The target was a bacterial dienelactone hydrolase domain-containing protein.

Target sequence: MNTMAQQTHQTFKTCNELSYLLSLPDGYSADGQASPLLLFLHGSGERGSELEKVKAWGPPKLIAEGTKLPFIVVSPQCPTGQRWDIYVLKQLLDDLVKTYNVDKTRIYLTGLSMGGYGTWALATAFPEYFAAIVPVCGGGDPQSAYRIKDIPCQIFHGKLDKAVPEQRSAEMVEALKKLGADVKYTVLPEGDHQASWIYAYNEADLWNWFLSHKK

Starting binder sequence: MSEFFEGVTNEELIEAADEFFGVTPEEAAWLRAQLRRNSEAVRAALRDIYNQPNPWAFTFRQFEAILERHAR

Structure prediction before any mutation:
């Protein structure tokens, strides 16, 4: 009996779950050469508890169609009624690095729409993880851009996007350019919301562009 | 001066709000009802948020409060 203690040990239990699709690259080795990692954040249409919905767009779509991507590809599903929680995503990244043979100098981040917002938010909050990012038709806080000034960025946005105004990307790009950051911005002059990510994830050079960057 | 959401339908606005806040099906239905009642108030409230330095920090509850002021 610890009757003289002025402080006691207590346990707070919480459940913190996030389902995700996992693809391992050809030649993945648990104890050999570490592999680069690509984290993909989907848009609002793929929320839920039915993980197959995540295959609608982007990297998980390409993989489902037979494309072999040269990364550990992680595609989490955002729960219904939420937006991306950067702290849960940070915990996921930390767990992935412990669980898989991840090259920590080649962790990459991309996302579309809601996931584009999530990409900016996650990278600016925890820049130390990422070697390069690709936010698609999203937006962030331009005042936080300084936190990622050393992270190469490639951004895509349709000019006619009615769901996320193109200005949301443009203001981030302008802030990064003022900081002297490595930024490539592709505006689709006749592109709508969906055209943004359809174009981005069908760009033949995108995956090699990621791989050209290392922390 | 061009405004956010010019030429955007009510259903496209619900998609924009969902992309931005992460609305539940109940909140989406409520928002659709607000748009039917007074679409300009909803648009003005969203523009107030979109014109802020950090619009991503706003919650749906804060949006509801802003909407109430516009709808009076």
């Amino acid at each position: 009996m610890n009757t003289m203690a002025q402080q006691t040990h207590q346990t707070f239990k919480t459940c913190n779950e996030l389902s995700y699709l996992l693809s391992l690259p050809d030649g993945y080795s648990a104890d050999g050469q570490a592999s680069p990692l690509l984290l993909f954040l989907h848009g609002s249409g793929e929320r839920g508890s039915e993980l197959e919905k995540v295959k609608a767009w982007g990297p998980p779509k390409l993989i489902a169609e037979g494309t072999k991507l040269p990364f550990i590809v992680v595609s989490p599903q955002c729960p219904t009624g939420q937006r991306w929680d950067i702290y849960v995503l940070k915990q996921l990244l930390d767990d992935l690095v412990k669980t898989y043979n991840v090259d920590k100098t080649r962790i990459y981040l991309t996302g579309l729409s809601m996931g584009g917002y999530g990409t900016w938010a996650l990278a600016t909050a925890f820049p130390e993880y990422f070697a390069a990012i690709v936010p698609v038709c999203g937006g962030g806080d331009p005042q936080s851009a300084y936190r990622i000034k050393d992270i190469p960025c490639q951004i895509f946005h349709g000019k006619l996007d009615k769901a996320v105004p193109e200005q949301r990307s443009a203001e981030m790009v302008e802030a990064l350019k003022k900081l002297g950051a490595d930024v490539k911005y592709t505006v689709l002059p006749e592109g709508d919301h969906q055209a943004s990510w359809i174009y981005a994830y069908n760009e033949a050079d995108l995956w090699n562009w990621f791989l050209s960057h290392k922390k | 001066m061009s405004e956010f959401f010019e030429g955007v339908t009510n259903e496209e606005l619900i998609e924009a709000a969902d992309e931005f806040f992460g609305v539940t099906p109940e909140e989406a239905a409520w928002l659709r009802a607000q748009l039917r009642r007074n679409s300009e108030a909803v648009r003005a409230a969203l523009r107030d948020i979109y014109n802020q330095p950090n619009p991503w920090a706003f919650t749906f509850r804060q949006f509801e409060a802003i909407l109430e002021r516009h709808a009076r």

All structures and outcomes below were predicted by a model, not measured, and real binding may differ.

Round 1 made A16L+N54R in the starting binder, the first reference. A16 had rested on target A163, and N54 on target D141. Judged against the reference, the pair conferred diminished predicted binding. The model could not place the binder with confidence, so no new contacts could be read. Leucine may have been too bulky for the space beside A163, but either mutation could have been responsible.

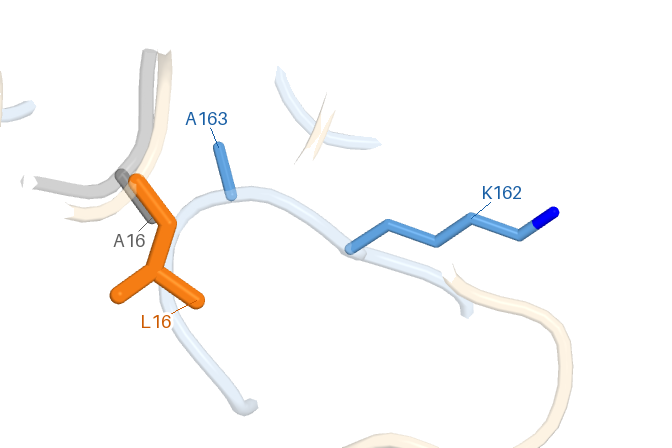
A16L near target K162 and A163, with the old side chain in gray, the new one in orange and target residues in blue. Only one of the repeated predictions is pictured each time, with dashes for its possible hydrogen bonds; the text goes by what most predictions agree on, which may be fewer bonds.

Round 2 tried F20L+Y50N. F20 had packed against target Y117 and Y50 against target P165, while their backbones hydrogen-bonded to target R83 and R168, respectively. Carrying both mutations, the binder was probably stronger, and it became the reference. L20 kept the contacts of F20, and N50 kept the backbone bond but left P165. Binder P55 gained packing on target R168, while binder E12 lost its salt bridge to target K162. Neither aromatic ring appeared essential.

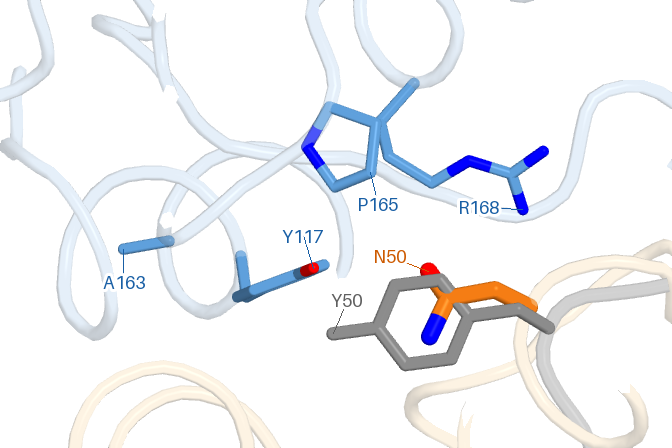
Y50N with target Y117, A163, P165 and R168.

Round 3 introduced D18Q+L20V. D18 had formed a salt bridge and a backbone hydrogen bond with target R47, and L20 had contacted target R83 and Y117. The pair was predicted to render the binder less potent than the reference. No reliable pose emerged. Glutamine lacks the charge to pair with arginine, and valine is shorter than leucine and less suited to a helix, so both were plausible causes.

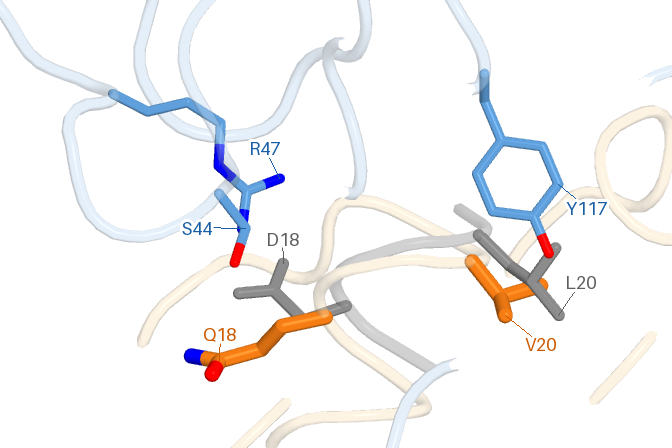
D18Q+L20V with target S44, R47 and Y117.

Round 4 tested E15Q+F21L, both in the binder's second helix. E15 had lain against target A163, and F21 had only grazed target R83. The change seemed to help in the prediction, and both mutations were carried forward. The new residues made the same contacts as the old, and binder D18 lost its backbone bond to target R47. The contacts did not explain the gain.

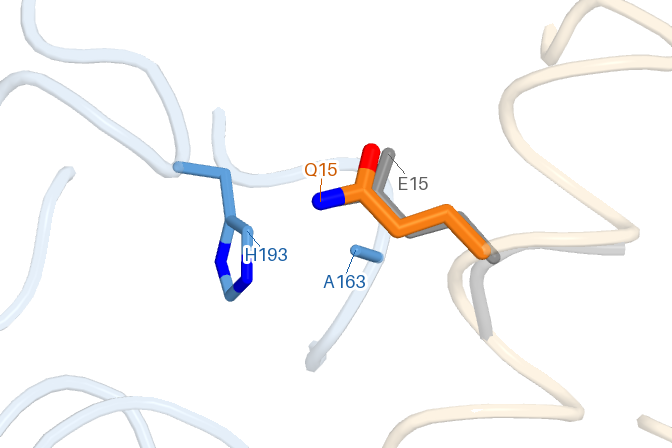
E15Q with target A163 and H193.

Round 5 made V8L+A16S. V8 had packed on target K162 and A16 on target A163. When these were introduced into the reference, predicted binding improved greatly, and the result became the new reference. L8 stayed on K162, while S16 kept its packing and added a hydrogen bond to the backbone of A163. Binder F4 moved from target Q167 onto D161 and K162, and binder M1 took the place of F5 on target P165. A small hydroxyl satisfying a backbone group, together with a reseated N-terminus, could have accounted for the gain.

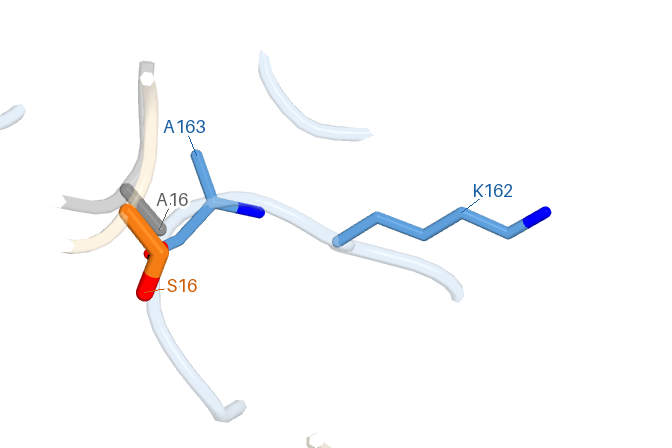
A16S with target K162 and A163.

Round 6 tried M1L+N54R. M1 had covered target P165 and Q167, and N54 had touched target D141. Against the reference, the pair conferred sharply diminished binding in the model. Both new residues kept those partners, but R54 formed no salt bridge with D141, and binder W56 lost its packing on target R83. The long arginine may have disturbed the loop it shared with W56, although N54R was never tested alone.

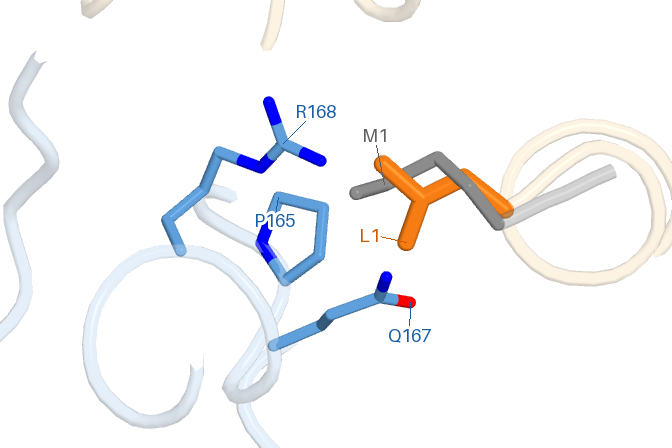
M1L with target P165, Q167 and R168.

Round 7 tested S2E+F58Y. S2 had no lasting contact with the target, and F58 had hydrogen-bonded to target R83 through its backbone. With these mutations the binder was probably no different in strength, and the reference was kept. E2 found no partner either, and Y58 made the same bond, as expected of a contact that did not use the side chain.

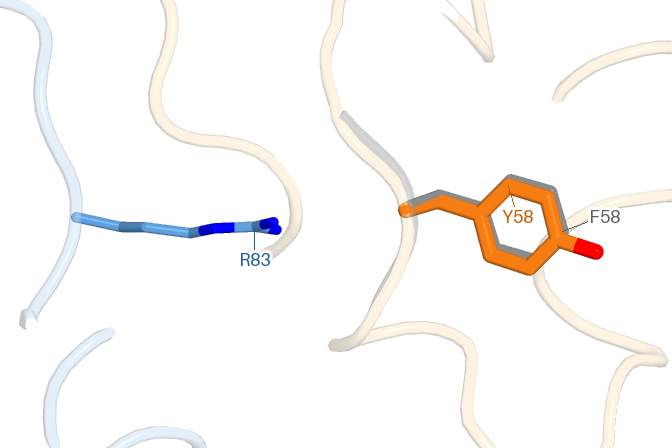
F58Y with target R83.

Round 8 introduced Q15M+G22F. Q15 had brushed target S44, A163 and H193, and G22 had sat loosely by target R47, G81, Q82 and R83. The pair was expected to render the binder far less potent than the reference. M15 packed on A163 and F22 on R83, but binder E19 lost its hydrogen bond to the backbone of target S44, and binder M1 and F4 each lost some packing. The added bulk may have shifted the binder, or its loop may have needed the flexibility of glycine.

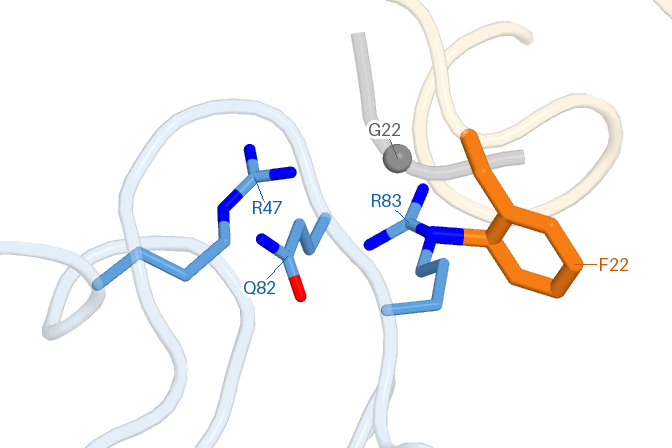
G22F with target R47, Q82 and R83.

Round 9 made L8I+S16A. L8 had packed on target K162, and S16 had hydrogen-bonded to the backbone of target A163. The change seemed to hurt predicted binding badly and was dropped. Both positions still touched their partners, but the hydrogen bond was gone, and the binder's N-terminal contacts largely returned to their state before round 5. This supported a role for the serine hydroxyl, though position 8 had again changed alongside it, to a beta-branched residue like the original valine.

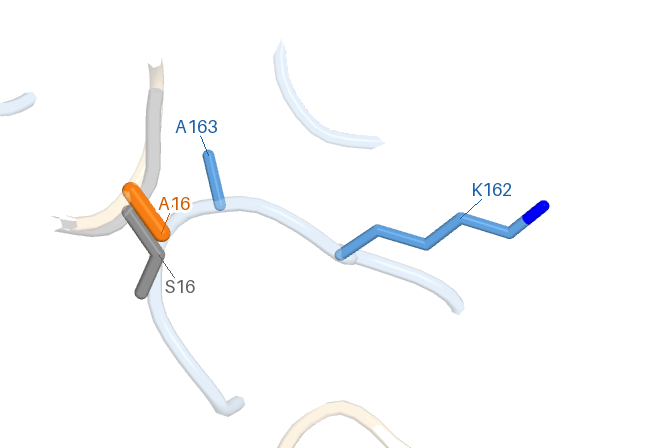
S16A with target K162 and A163.

Round 10 tried M1T+W56L. M1 had lain on target P165 and Q167, while W56 had spread across target R83, W84, Y117 and A121, with a backbone bond to R83. When the pair was introduced, modelled binding weakened, and the reference stayed. T1 only skimmed Q167, and L56 kept just Y117 and the backbone bond. Binder E19 also lost its bond to the backbone of target S44. The smaller side chains probably left too much surface uncovered.

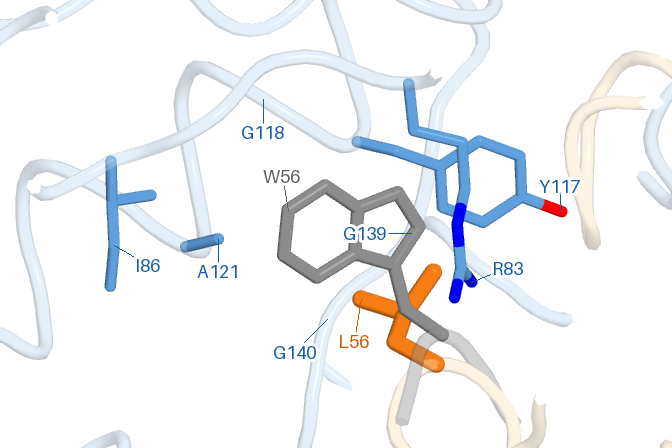
W56L with target R83, I86, Y117, G118, A121, G139 and G140.

Round 11 tested E19D+P25F. E19 had hydrogen-bonded to target S44 and S113 and to the backbones of S44 and M114, and P25 had rested on target T80. Compared with the reference, the pair conferred greatly diminished predicted binding. D19 bonded to both serines and to target H193 but to neither backbone, and a new bond from binder Q15 to S44 did not compensate. F25 held no stable contact. Aspartate was probably too short to reach the backbone groups, though the lost proline may also have mattered.

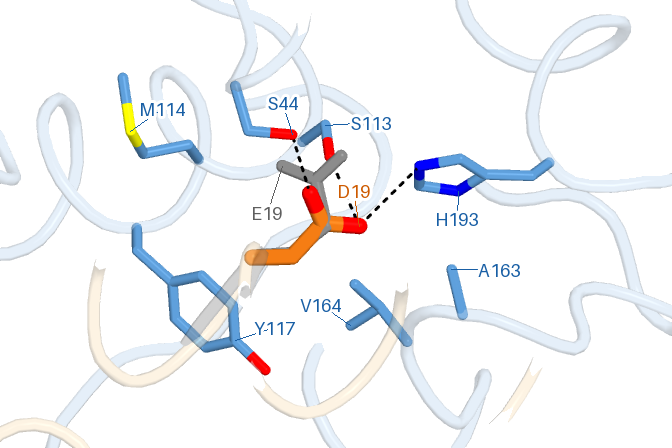
E19D with target S44, S113, M114, Y117, A163, V164 and H193.

Round 12 introduced F4L+Q15S. F4 had packed across target D161, K162, V164 and P165, whereas Q15 had made only glancing contacts. Carrying both, the binder was probably much weaker than the reference. L4 retained only P165, which binder M1 no longer packed against, and S15 hardly touched target A163. Leucine appeared unable to span the loop as the ring had.

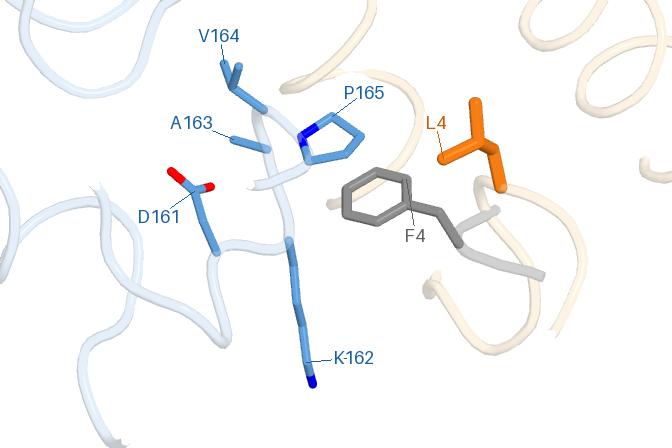
F4L with target D161, K162, A163, V164 and P165.

Round 13 made F4S+P55I. F4 had covered that same target loop, and P55 had packed on target R168. In the model, the pair rendered the binder far less potent than the reference. The complex had no trustworthy pose. Losing the ring fitted the result of round 12, but removing proline could also have loosened the binder loop that held W56.

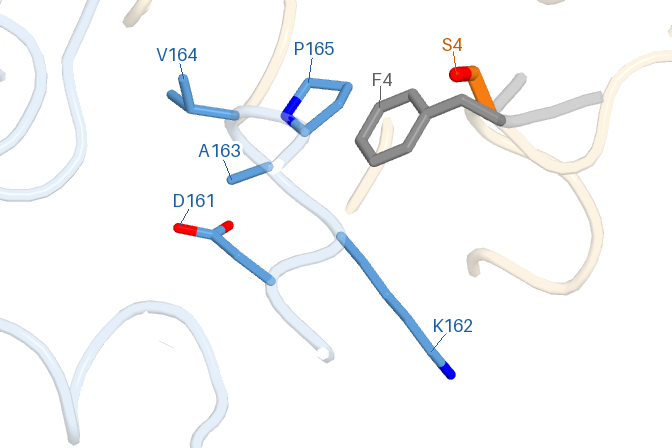
F4S with target D161, K162, A163, V164 and P165.

Round 14 tried E12L+F58Y. In the reference, E12 had packed on target K162 and again formed a salt bridge with it, and F58 had a backbone bond to target R83. The change seemed to hurt predicted binding and was not kept. L12 retained the packing without the charge pair, and Y58 retained its bond. Other hydrogen bonds were reshuffled, with binder E19 losing the backbone of target S44 and binder N50 losing target R168. Since F58Y had appeared harmless in round 7, E12L was the likelier cause.

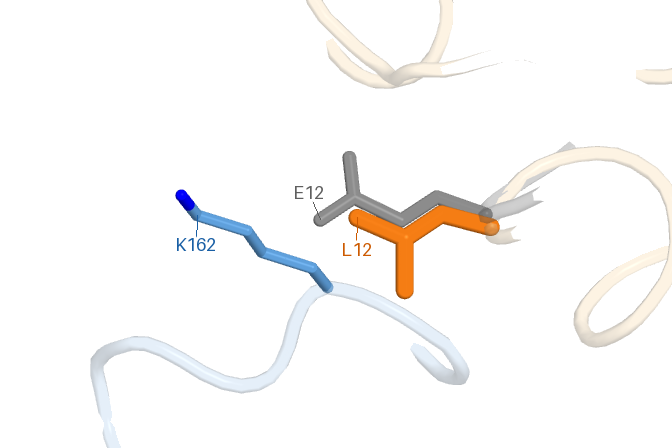
E12L with target K162.

Round 15 tested V23L+L46M. V23 had been in slight contact with target R47 and G81, and L46 had no persistent target contact. When these entered the reference, predicted binding improved, and both were kept. L23 made a backbone hydrogen bond to R47, while M46 stayed off the interface. The effect was probably indirect, perhaps through the shape of the loop or the binder's own packing.

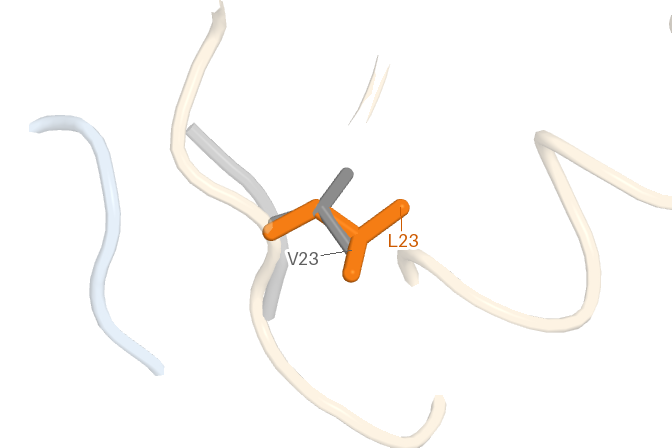
V23L, with no target residue close enough to be drawn.

Round 16 introduced E19M+W56F. E19 had hydrogen-bonded to target S44, S113 and M114, and W56 had packed on target R83, Y117 and A121. Judged against the reference, the pair conferred much poorer predicted binding. M19 packed on target S113, M114, Y117 and V164 but made no hydrogen bonds. F56 lost A121, and binder L23 lost its bond to target R47. Hydrophobic filling probably could not replace the carboxylate, and the smaller ring may have added to the cost.

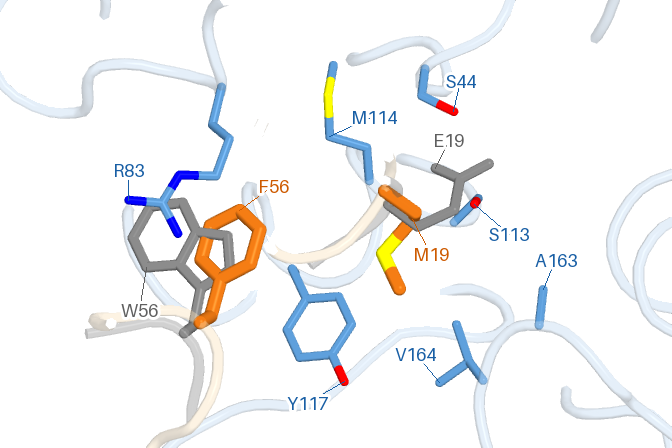
E19M+W56F with target S44, R83, S113, M114, Y117, A163 and V164.

The best design was the reference from round 15, carrying V8L+E15Q+A16S+F20L+F21L+V23L+L46M+Y50N. It had a confidently modelled interface and was predicted to bind far better than the starting binder.

Final binder sequence: MSEFFEGLTNEELIQSADELLGLTPEEAAWLRAQLRRNSEAVRAAMRDINNQPNPWAFTFRQFEAILERHAR

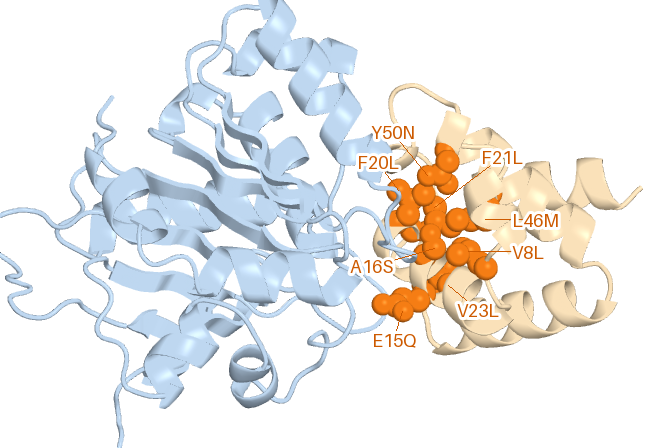
The final complex, with the target in pale blue, the binder in pale orange and side chains that differ from the start as orange spheres.

Mutations were always paired, so preferences at single positions remained inferences. The predictions favored a glutamate at binder position 19, long and polar enough to hydrogen-bond with target S44, S113 and M114. Along the target loop from D161 to P165, they favored phenylalanine at binder position 4, methionine at 1, leucine at 8 and a small hydroxyl at 16 for the backbone of A163. Acidic binder residues at 12 and 18 suited target K162 and R47. Tryptophan at 56 and leucine at 20 covered target Y117, with the tryptophan also reaching R83 and A121. Backbone hydrogen bonds from binder positions 20, 56 and 58 to target R83, from 23 to R47 and from 50 to R168 completed the main anchors.

The predictions argued against shrinking binder F4 or W56, shortening E19 or making it hydrophobic, and removing the charge at 12 or 18. Designs also fared worse with bulk at 16 or 22, arginine at 54, or the prolines at 25 or 55 replaced. Added hydrophobic contact was no predicted advantage where it came with the loss of hydrogen bonds to the target's backbone.